User: What chemical problem does a nanobody face on the bacterial molybdopterin synthase sulfur carrier subunit?

Target: MNLTIKYYAFLRDKAGVSSEVIDVDIRTAEELYNLLNEKYQFQIDKSQLRVAVNDEFVDFNTSLVGNDKVVFIPPVAGG

Starting nanobody: DVQLQASGGGSVQAGGSLRLSCVASQNISRMDLLGWYRQVPGSQRERVALIFQGEPEYAGSVEGRFTISRDNAKNSIYLQMNNLKPEDSAVYYCRAVRGGGYWGQGTQVTVSS

Predicted complex (target, then binder):
């Protein structure tokens, strides 16, 4: 499925981009984070982050569908 | 769970070549990330090469010398290592990710001068 990912703060610095479109075979926001954490070596546990899908905060267990916009938010961005 | 078995390590002289193989117990065509890592005692495990979104990437220290590849029909991932240097000596691990991530058991590469 194609997903649009947005990064903020140090996640953006680690990824080297503020957003990207990727085509991946994953089911949930958690699986997506684990994949991206490996590629970019964010080295932050998902428990320290929030995730939003299409502008709504969701659980990491949330299922994703094609063309979803996914944002990973470090704790300070919520303030 | 995915089982990964790496092989092809051994001892070679500097300037030599080795080809590592990694066989997966499941279809690798569905993996989102495939790669090779290495670790020397006393150091952190370092990424050597990966395939992500069909694009290979390499650590700067191995670029131009190593080539990662895959054979979906054989469920296998390869690392062709050319012009080996003593600093390439390490235990090499293959890696696969689809949802959860999986490691192979390592294969030792030893490069002597």
């Amino acid at each position: 499925m194609n997903l649009t990912i947005k990064y903020y703060a140090f996640l953006r610095d680690k990824a080297g981009v503020s957003s990207e479109v990727i085509d991946v075979d994953i089911r949930t926001a958690e699986e997506l984070y684990n994949l991206l954490n490996e590629k970019y070596q964010f080295q932050i546990d998902k428990s320290q982050l929030r995730v939003a899908v299409n502008d709504e905060f969701v659980d990491f267990n949330t299922s994703l569908v094609g063309n979803d916009k996914v944002v990973f938010i470090p704790p300070v961005a919520g303030g | 769970d995915v089982q990964l078995q790496a092989s092809g390590g051994g001892s070679v002289q500097a300037g030599g070549s080795l080809r590592l193989s990694c066989v997966a117990s499941q279809n690798i065509s569905r993996m989102d990330l495939l790669g090779w890592y290495r670790q020397v005692p006393g150091s952190q495990r370092e990424r050597v090469a990966l395939i992500f979104q069909g694009e290979p990437e390499y650590a700067g220290s191995v670029e131009g010398r190593f080539t990662i590849s895959r054979d979906n029909a054989k469920n296998s991932i390869y690392l062709q290592m050319n012009n080996l240097k003593p600093e390439d000596s390490a235990v090499y691990y293959c890696r696969a990710v689809r949802g959860g991530g999986y490691w192979g058991q390592g294969t030792q590469v030893t490069v002597s001068s």

Advisor: It must cover a greasy patch while satisfying the charges around it. The target's Ile22, Val24 and Leu35 lie where a strand meets a helix, bordered by acidic Asp25 and Glu38 and basic Lys39. Numbering is sequential along each chain. All structures and outcomes here come from computed models of the interface, with nothing measured.

User: What does R98K do in the binder's CDR3?

Advisor: Arg98 only grazes target Asp25. With lysine, computed binding goes up, and this variant becomes the working design. Lys98 rests against Asp25 and forms a salt bridge, so the shorter side chain probably places its charge better.

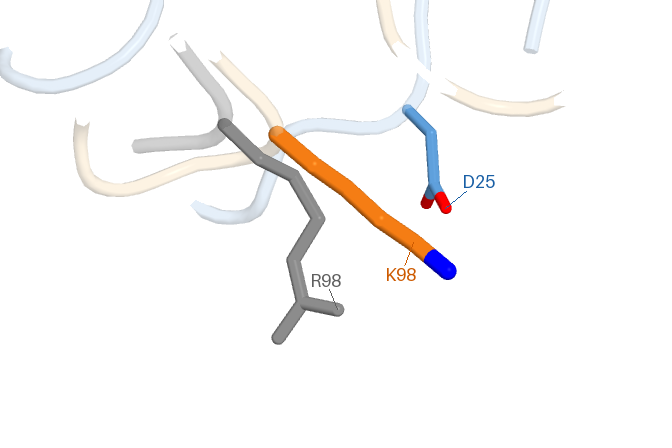
R98K beside target Asp25, with the old side chain gray, the new one orange and the target blue. Throughout, dashed lines are the polar contacts of just the one model drawn; the description keeps to bonds found in a majority of the models.

User: And L33R, in CDR1?

Advisor: Leu33 lies against target Leu35 and Glu38. The variant comes out far behind in the prediction. It has no reliable pose, so the cause is uncertain, but burying a charge beside Leu35 is probably costly.

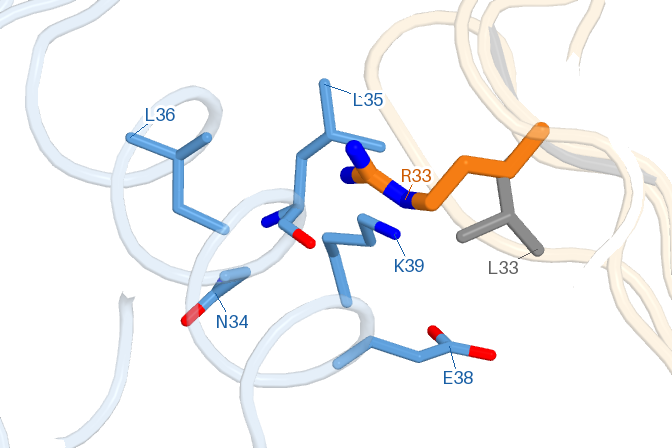
L33R laid onto the earlier pose, near target Leu35, Glu38 and Lys39.

User: What about R95K?

Advisor: Arg95, in CDR3, forms a salt bridge with target Glu38. Lysine is inferior by the score, although it keeps the bridge and presses against Glu38. Arginine's broad guanidinium group may pair better with the carboxylate.

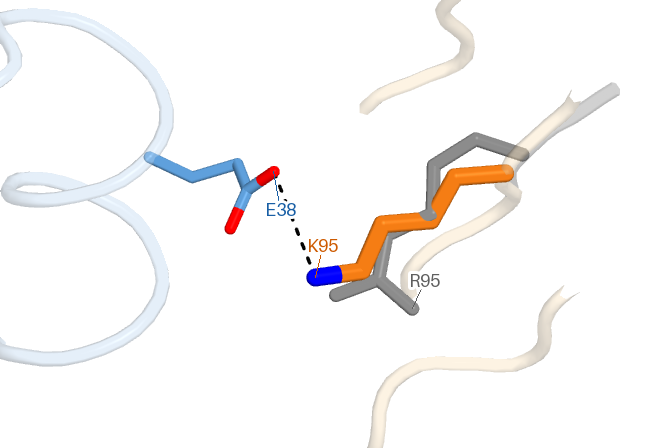
R95K beside target Glu38.

User: How does D32Y fare?

Advisor: Asp32, in CDR1, touches target Val24, Asp25 and Leu35 and hydrogen-bonds to the Asp25 backbone. Computed binding goes down sharply. No dependable placement emerges, though a ring may simply be too bulky here.

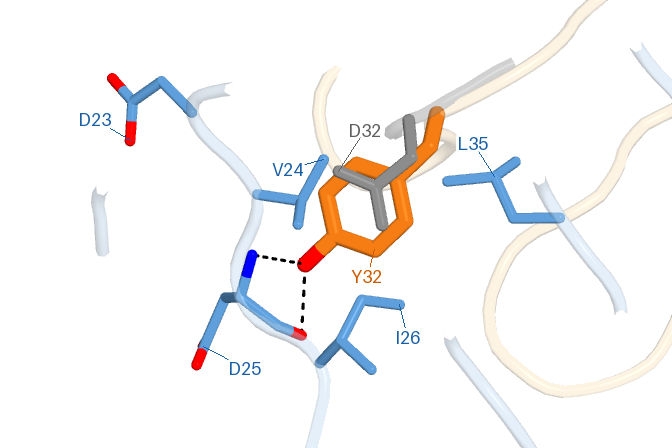
D32Y near target Val24, Asp25 and Leu35.

User: What happens with Y58V?

Advisor: Tyr58, in CDR2, has no lasting contact with the target. The variant comes out ahead in the prediction and is carried forward. Val58 has none either, but binder Arg47 gains a hydrogen bond to the target's Glu38 backbone, and binder Leu50 meets target Lys39. The effect seems indirect, perhaps a shift in how the binder sits.

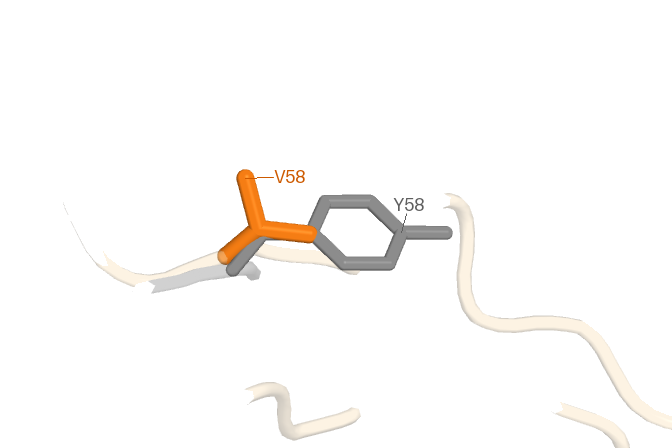
Y58V, with no target residue close enough to draw.

User: And R95M?

Advisor: This replaces the arginine paired with target Glu38. The variant is far inferior by the score. Met95 makes no consistent contact, binder Arg47 loses its bond to the Glu38 backbone, and binder Tyr37 switches from that glutamate's side chain to its backbone. Losing the charge pair probably outweighs new contacts from binder Gln44 and Phe52 to target Gln43 and Val24, respectively.

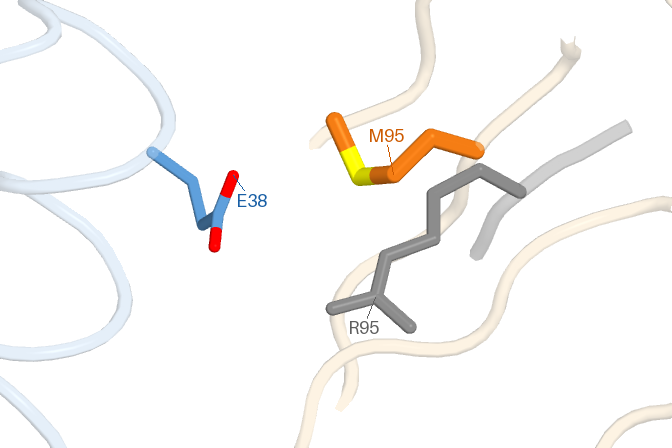
R95M beside target Glu38.

User: What does V97A do?

Advisor: Val97, in CDR3, leans on target Leu35. With alanine, computed binding goes down steeply. Ala97 loses that contact, while binder Arg95 packs against target Glu38. A lone methyl group is probably too short to cover the leucine.

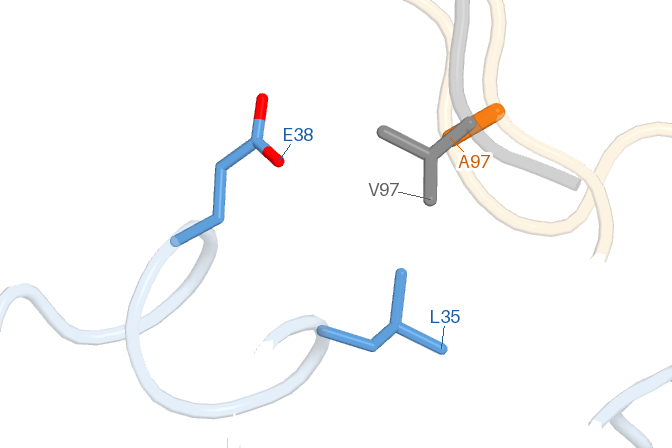
V97A near target Leu35 and Glu38.

User: How about D32N?

Advisor: In the working design, Asp32 touches target Val24 and Leu35 and bonds to the Asp25 backbone. Asparagine is superior by the score, and the mutation is kept. Asn32 preserves those contacts and also rests against Asp25. It likely helps by removing a negative charge beside an acidic residue while keeping nearly the same shape.

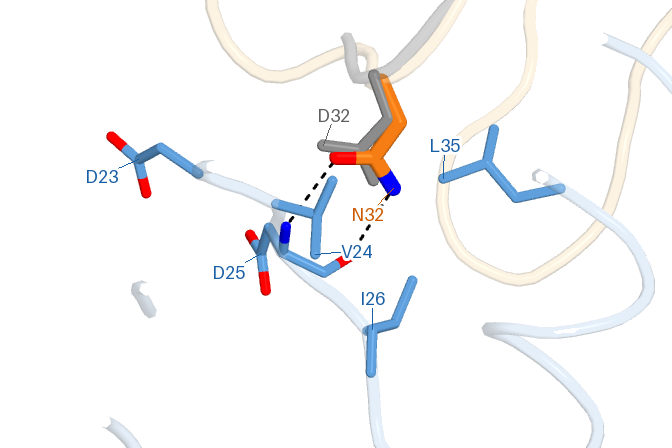
D32N near target Val24, Asp25 and Leu35.

User: And V97L?

Advisor: Val97 contacts target Leu35. The leucine variant comes out behind in the prediction, even though it reaches both Leu35 and target Glu38. The contacts don't explain the loss; the longer side chain may fit less comfortably.

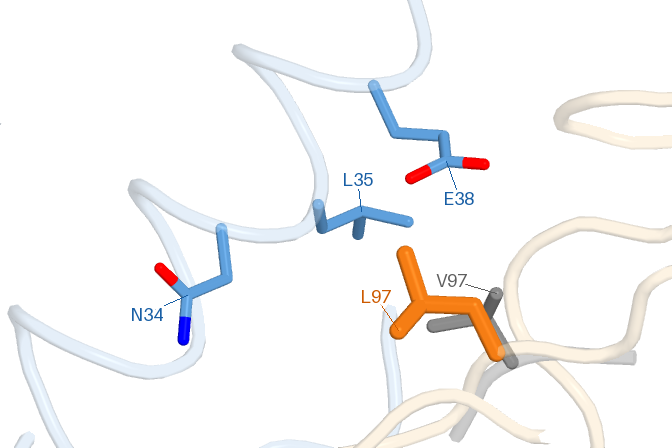
V97L near target Leu35 and Glu38.

User: What comes of G99F?

Advisor: Gly99, in CDR3, just brushes target Asp25 and Glu31. Computed binding stays about level, so glycine remains. Phe99 spreads over target Asp25, Ile26, Arg27 and Glu31, but this mostly charged surface probably offers a greasy ring little reward.

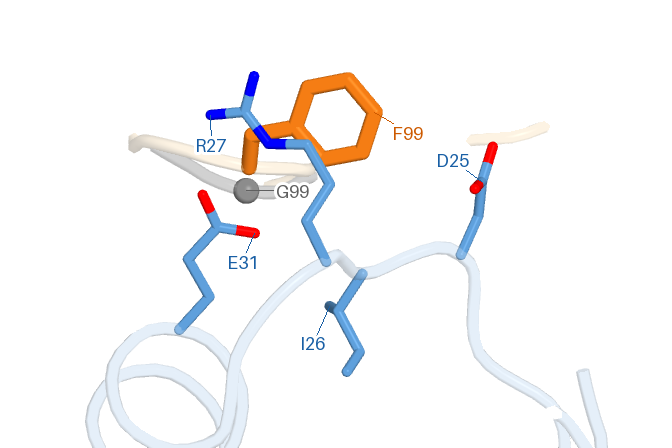
G99F near target Asp25, Ile26, Arg27 and Glu31.

User: What about F52I, in CDR2?

Advisor: Phe52 spans target Ile22, Leu35 and Lys39. Isoleucine is far inferior by the score. It retains only Lys39, which binder Leu33 and Leu50 no longer touch. Binder Val97 also leaves Leu35, though binder Tyr37 gains packing on target Glu38. The ring seems to support its neighbours' fit too.

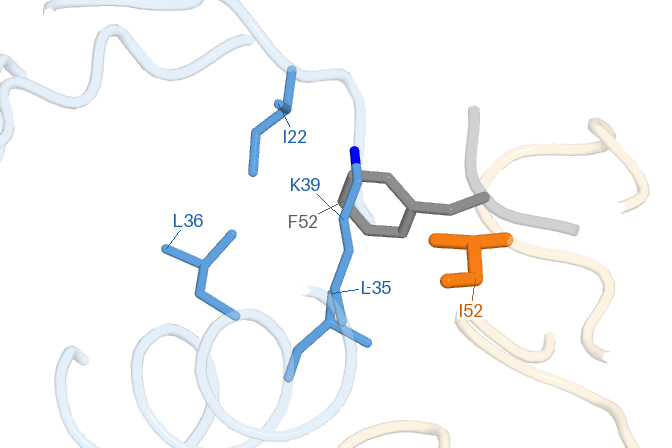
F52I near target Ile22, Leu35 and Lys39.

User: And F52Y?

Advisor: This adds a hydroxyl to the ring covering target Ile22, Leu35 and Lys39. The prediction is essentially a tie, and phenylalanine stays. Tyr52 loses Ile22 but holds the other two, suggesting that the shared aromatic ring does most of the work.

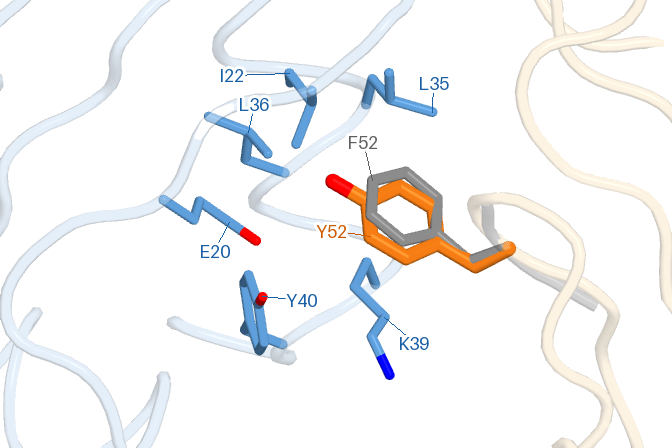
F52Y near target Ile22, Leu35, Lys39 and Tyr40.

User: How does V97M fare?

Advisor: Val97 sits against target Leu35. Computed binding goes down with methionine. Met97 keeps that contact, and both it and binder Tyr37 press on target Glu38. As with leucine, extra reach seems a poor trade for valine's compact fit.

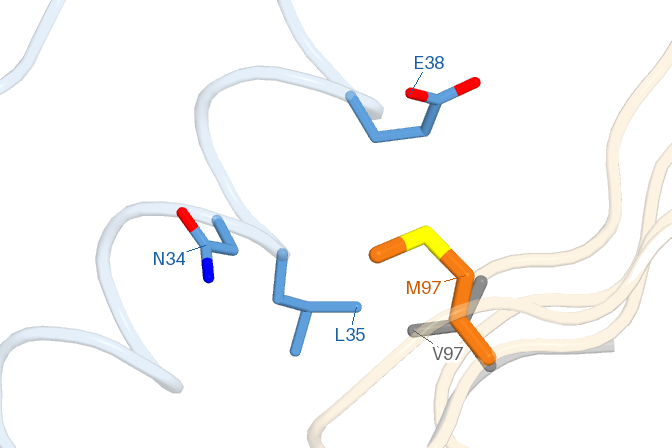
V97M near target Leu35 and Glu38.

User: What does N32Y do?

Advisor: Asn32 touches target Val24, Asp25 and Leu35 and bonds to the Asp25 backbone. The variant comes out far behind in the prediction. Tyr32 keeps all of this and adds target Ile26, but binder Leu33, Leu50 and Phe52 lose target Leu35, Lys39 and Ile22, respectively. The ring probably wedges the rest of the interface out of place.

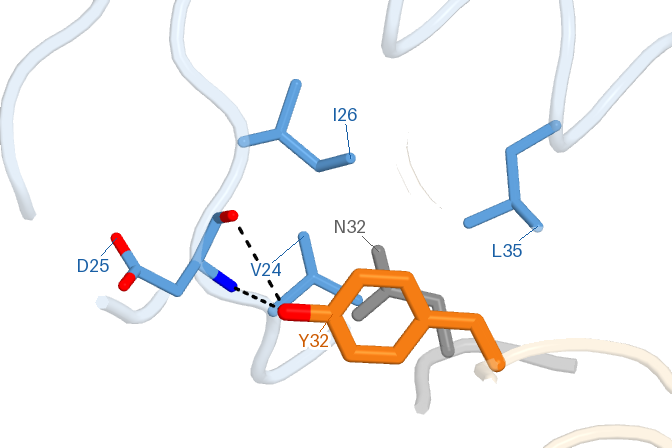
N32Y near target Val24, Asp25, Ile26 and Leu35.

User: And F52Q?

Advisor: Phe52 lies across target Ile22, Leu35 and Lys39. Computed binding goes down a long way. Gln52 touches only Lys39, hydrogen-bonding to it, while binder Glu57 loses its salt bridge to that lysine. Binder Gln53 and Val97 also part from Ile22 and Leu35, respectively. An amide apparently cannot replace a broad nonpolar face.

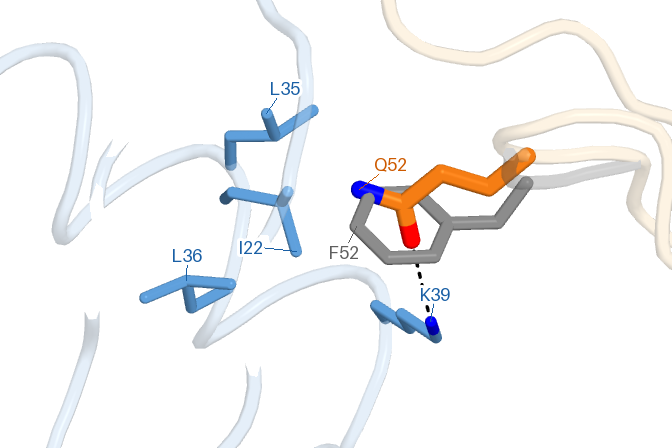
F52Q near target Ile22, Leu35 and Lys39.

User: What about F52L?

Advisor: Leucine replaces the same ring on target Ile22, Leu35 and Lys39. By the score it is greatly inferior. Leu52 keeps Leu35 and Lys39, while binder Leu33 loses Lys39. Tyrosine touches the same pair without penalty, so a flat ring's size and shape probably matter beyond greasiness alone.

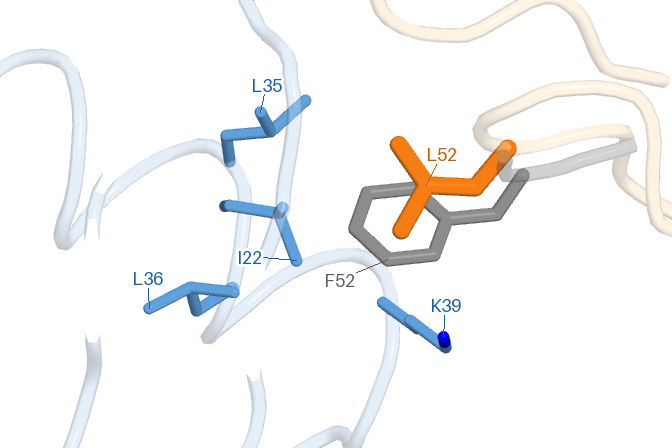
F52L near target Ile22, Leu35 and Lys39.

User: What happens with I28V?

Advisor: Ile28, in CDR1, makes no persistent target contact. Computed binding is about unchanged, and the mutation is not adopted. Val28 makes none either, so the lost methyl group probably matters little to the interface.

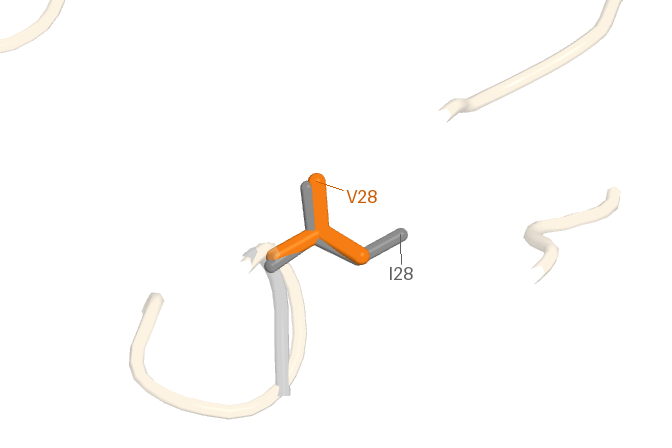
I28V, with no target residue close enough to draw.

User: And R30H?

Advisor: Arg30, in CDR1, forms a salt bridge with target Asp25. The variant comes out roughly even in the prediction, so arginine stays. His30 only skims Asp25. The bridge seems dispensable, perhaps because binder Lys98 already pairs with that aspartate.

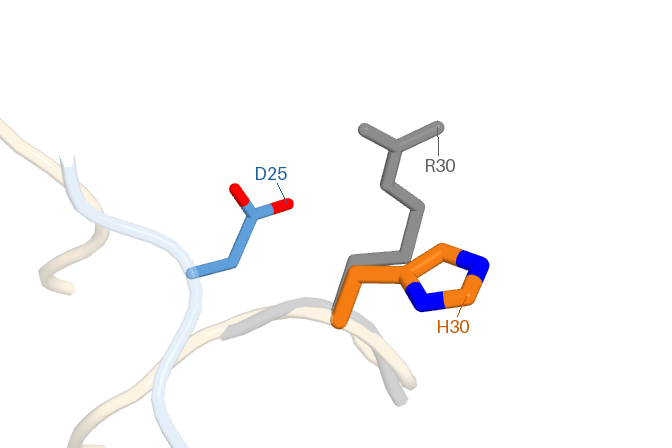
R30H beside target Asp25.

User: Which design is best overall?

Advisor: The one carrying R98K, Y58V and D32N. It comes out far ahead of the start in the prediction, with a confidently modelled interface.

Final nanobody: DVQLQASGGGSVQAGGSLRLSCVASQNISRMNLLGWYRQVPGSQRERVALIFQGEPEVAGSVEGRFTISRDNAKNSIYLQMNNLKPEDSAVYYCRAVKGGGYWGQGTQVTVSS

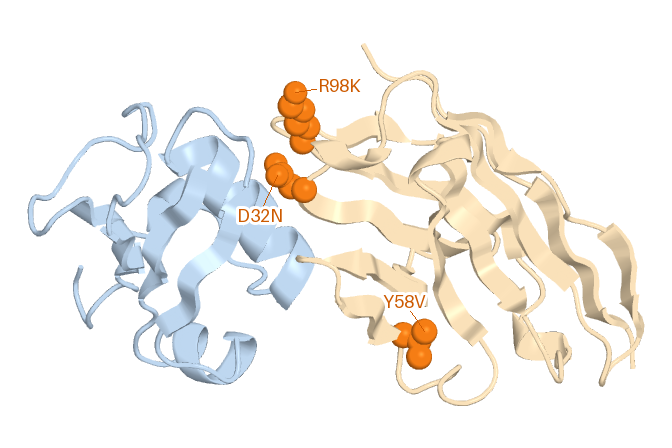
The final complex, with the target pale blue, the binder pale orange and the side chains that differ from the start as orange spheres.

User: What does this target want from a binder?

Advisor: The predictions favor a closely fitted nonpolar cover over target Leu35, built from the binder's Leu33, an aromatic ring at 52 and a compact valine at 97. Around it, they favor a small neutral amide at 32 bonding to the target's Asp25 backbone, lysine at 98 for that aspartate's charge, and arginine at 95 for target Glu38. Valine at 58 appears to help indirectly. Binder Tyr37, Arg47, Leu50, Gln53 and Glu57 add contacts, though no variant tests them directly.

The predictions argue against arginine at 33, a bulky ring at 32, losing the ring at 52 or the charge at 95, and shrinking or lengthening the side chain at 97. Touching more of the target is not enough to raise computed binding: a side chain has to suit the local chemistry and leave its neighbours well seated.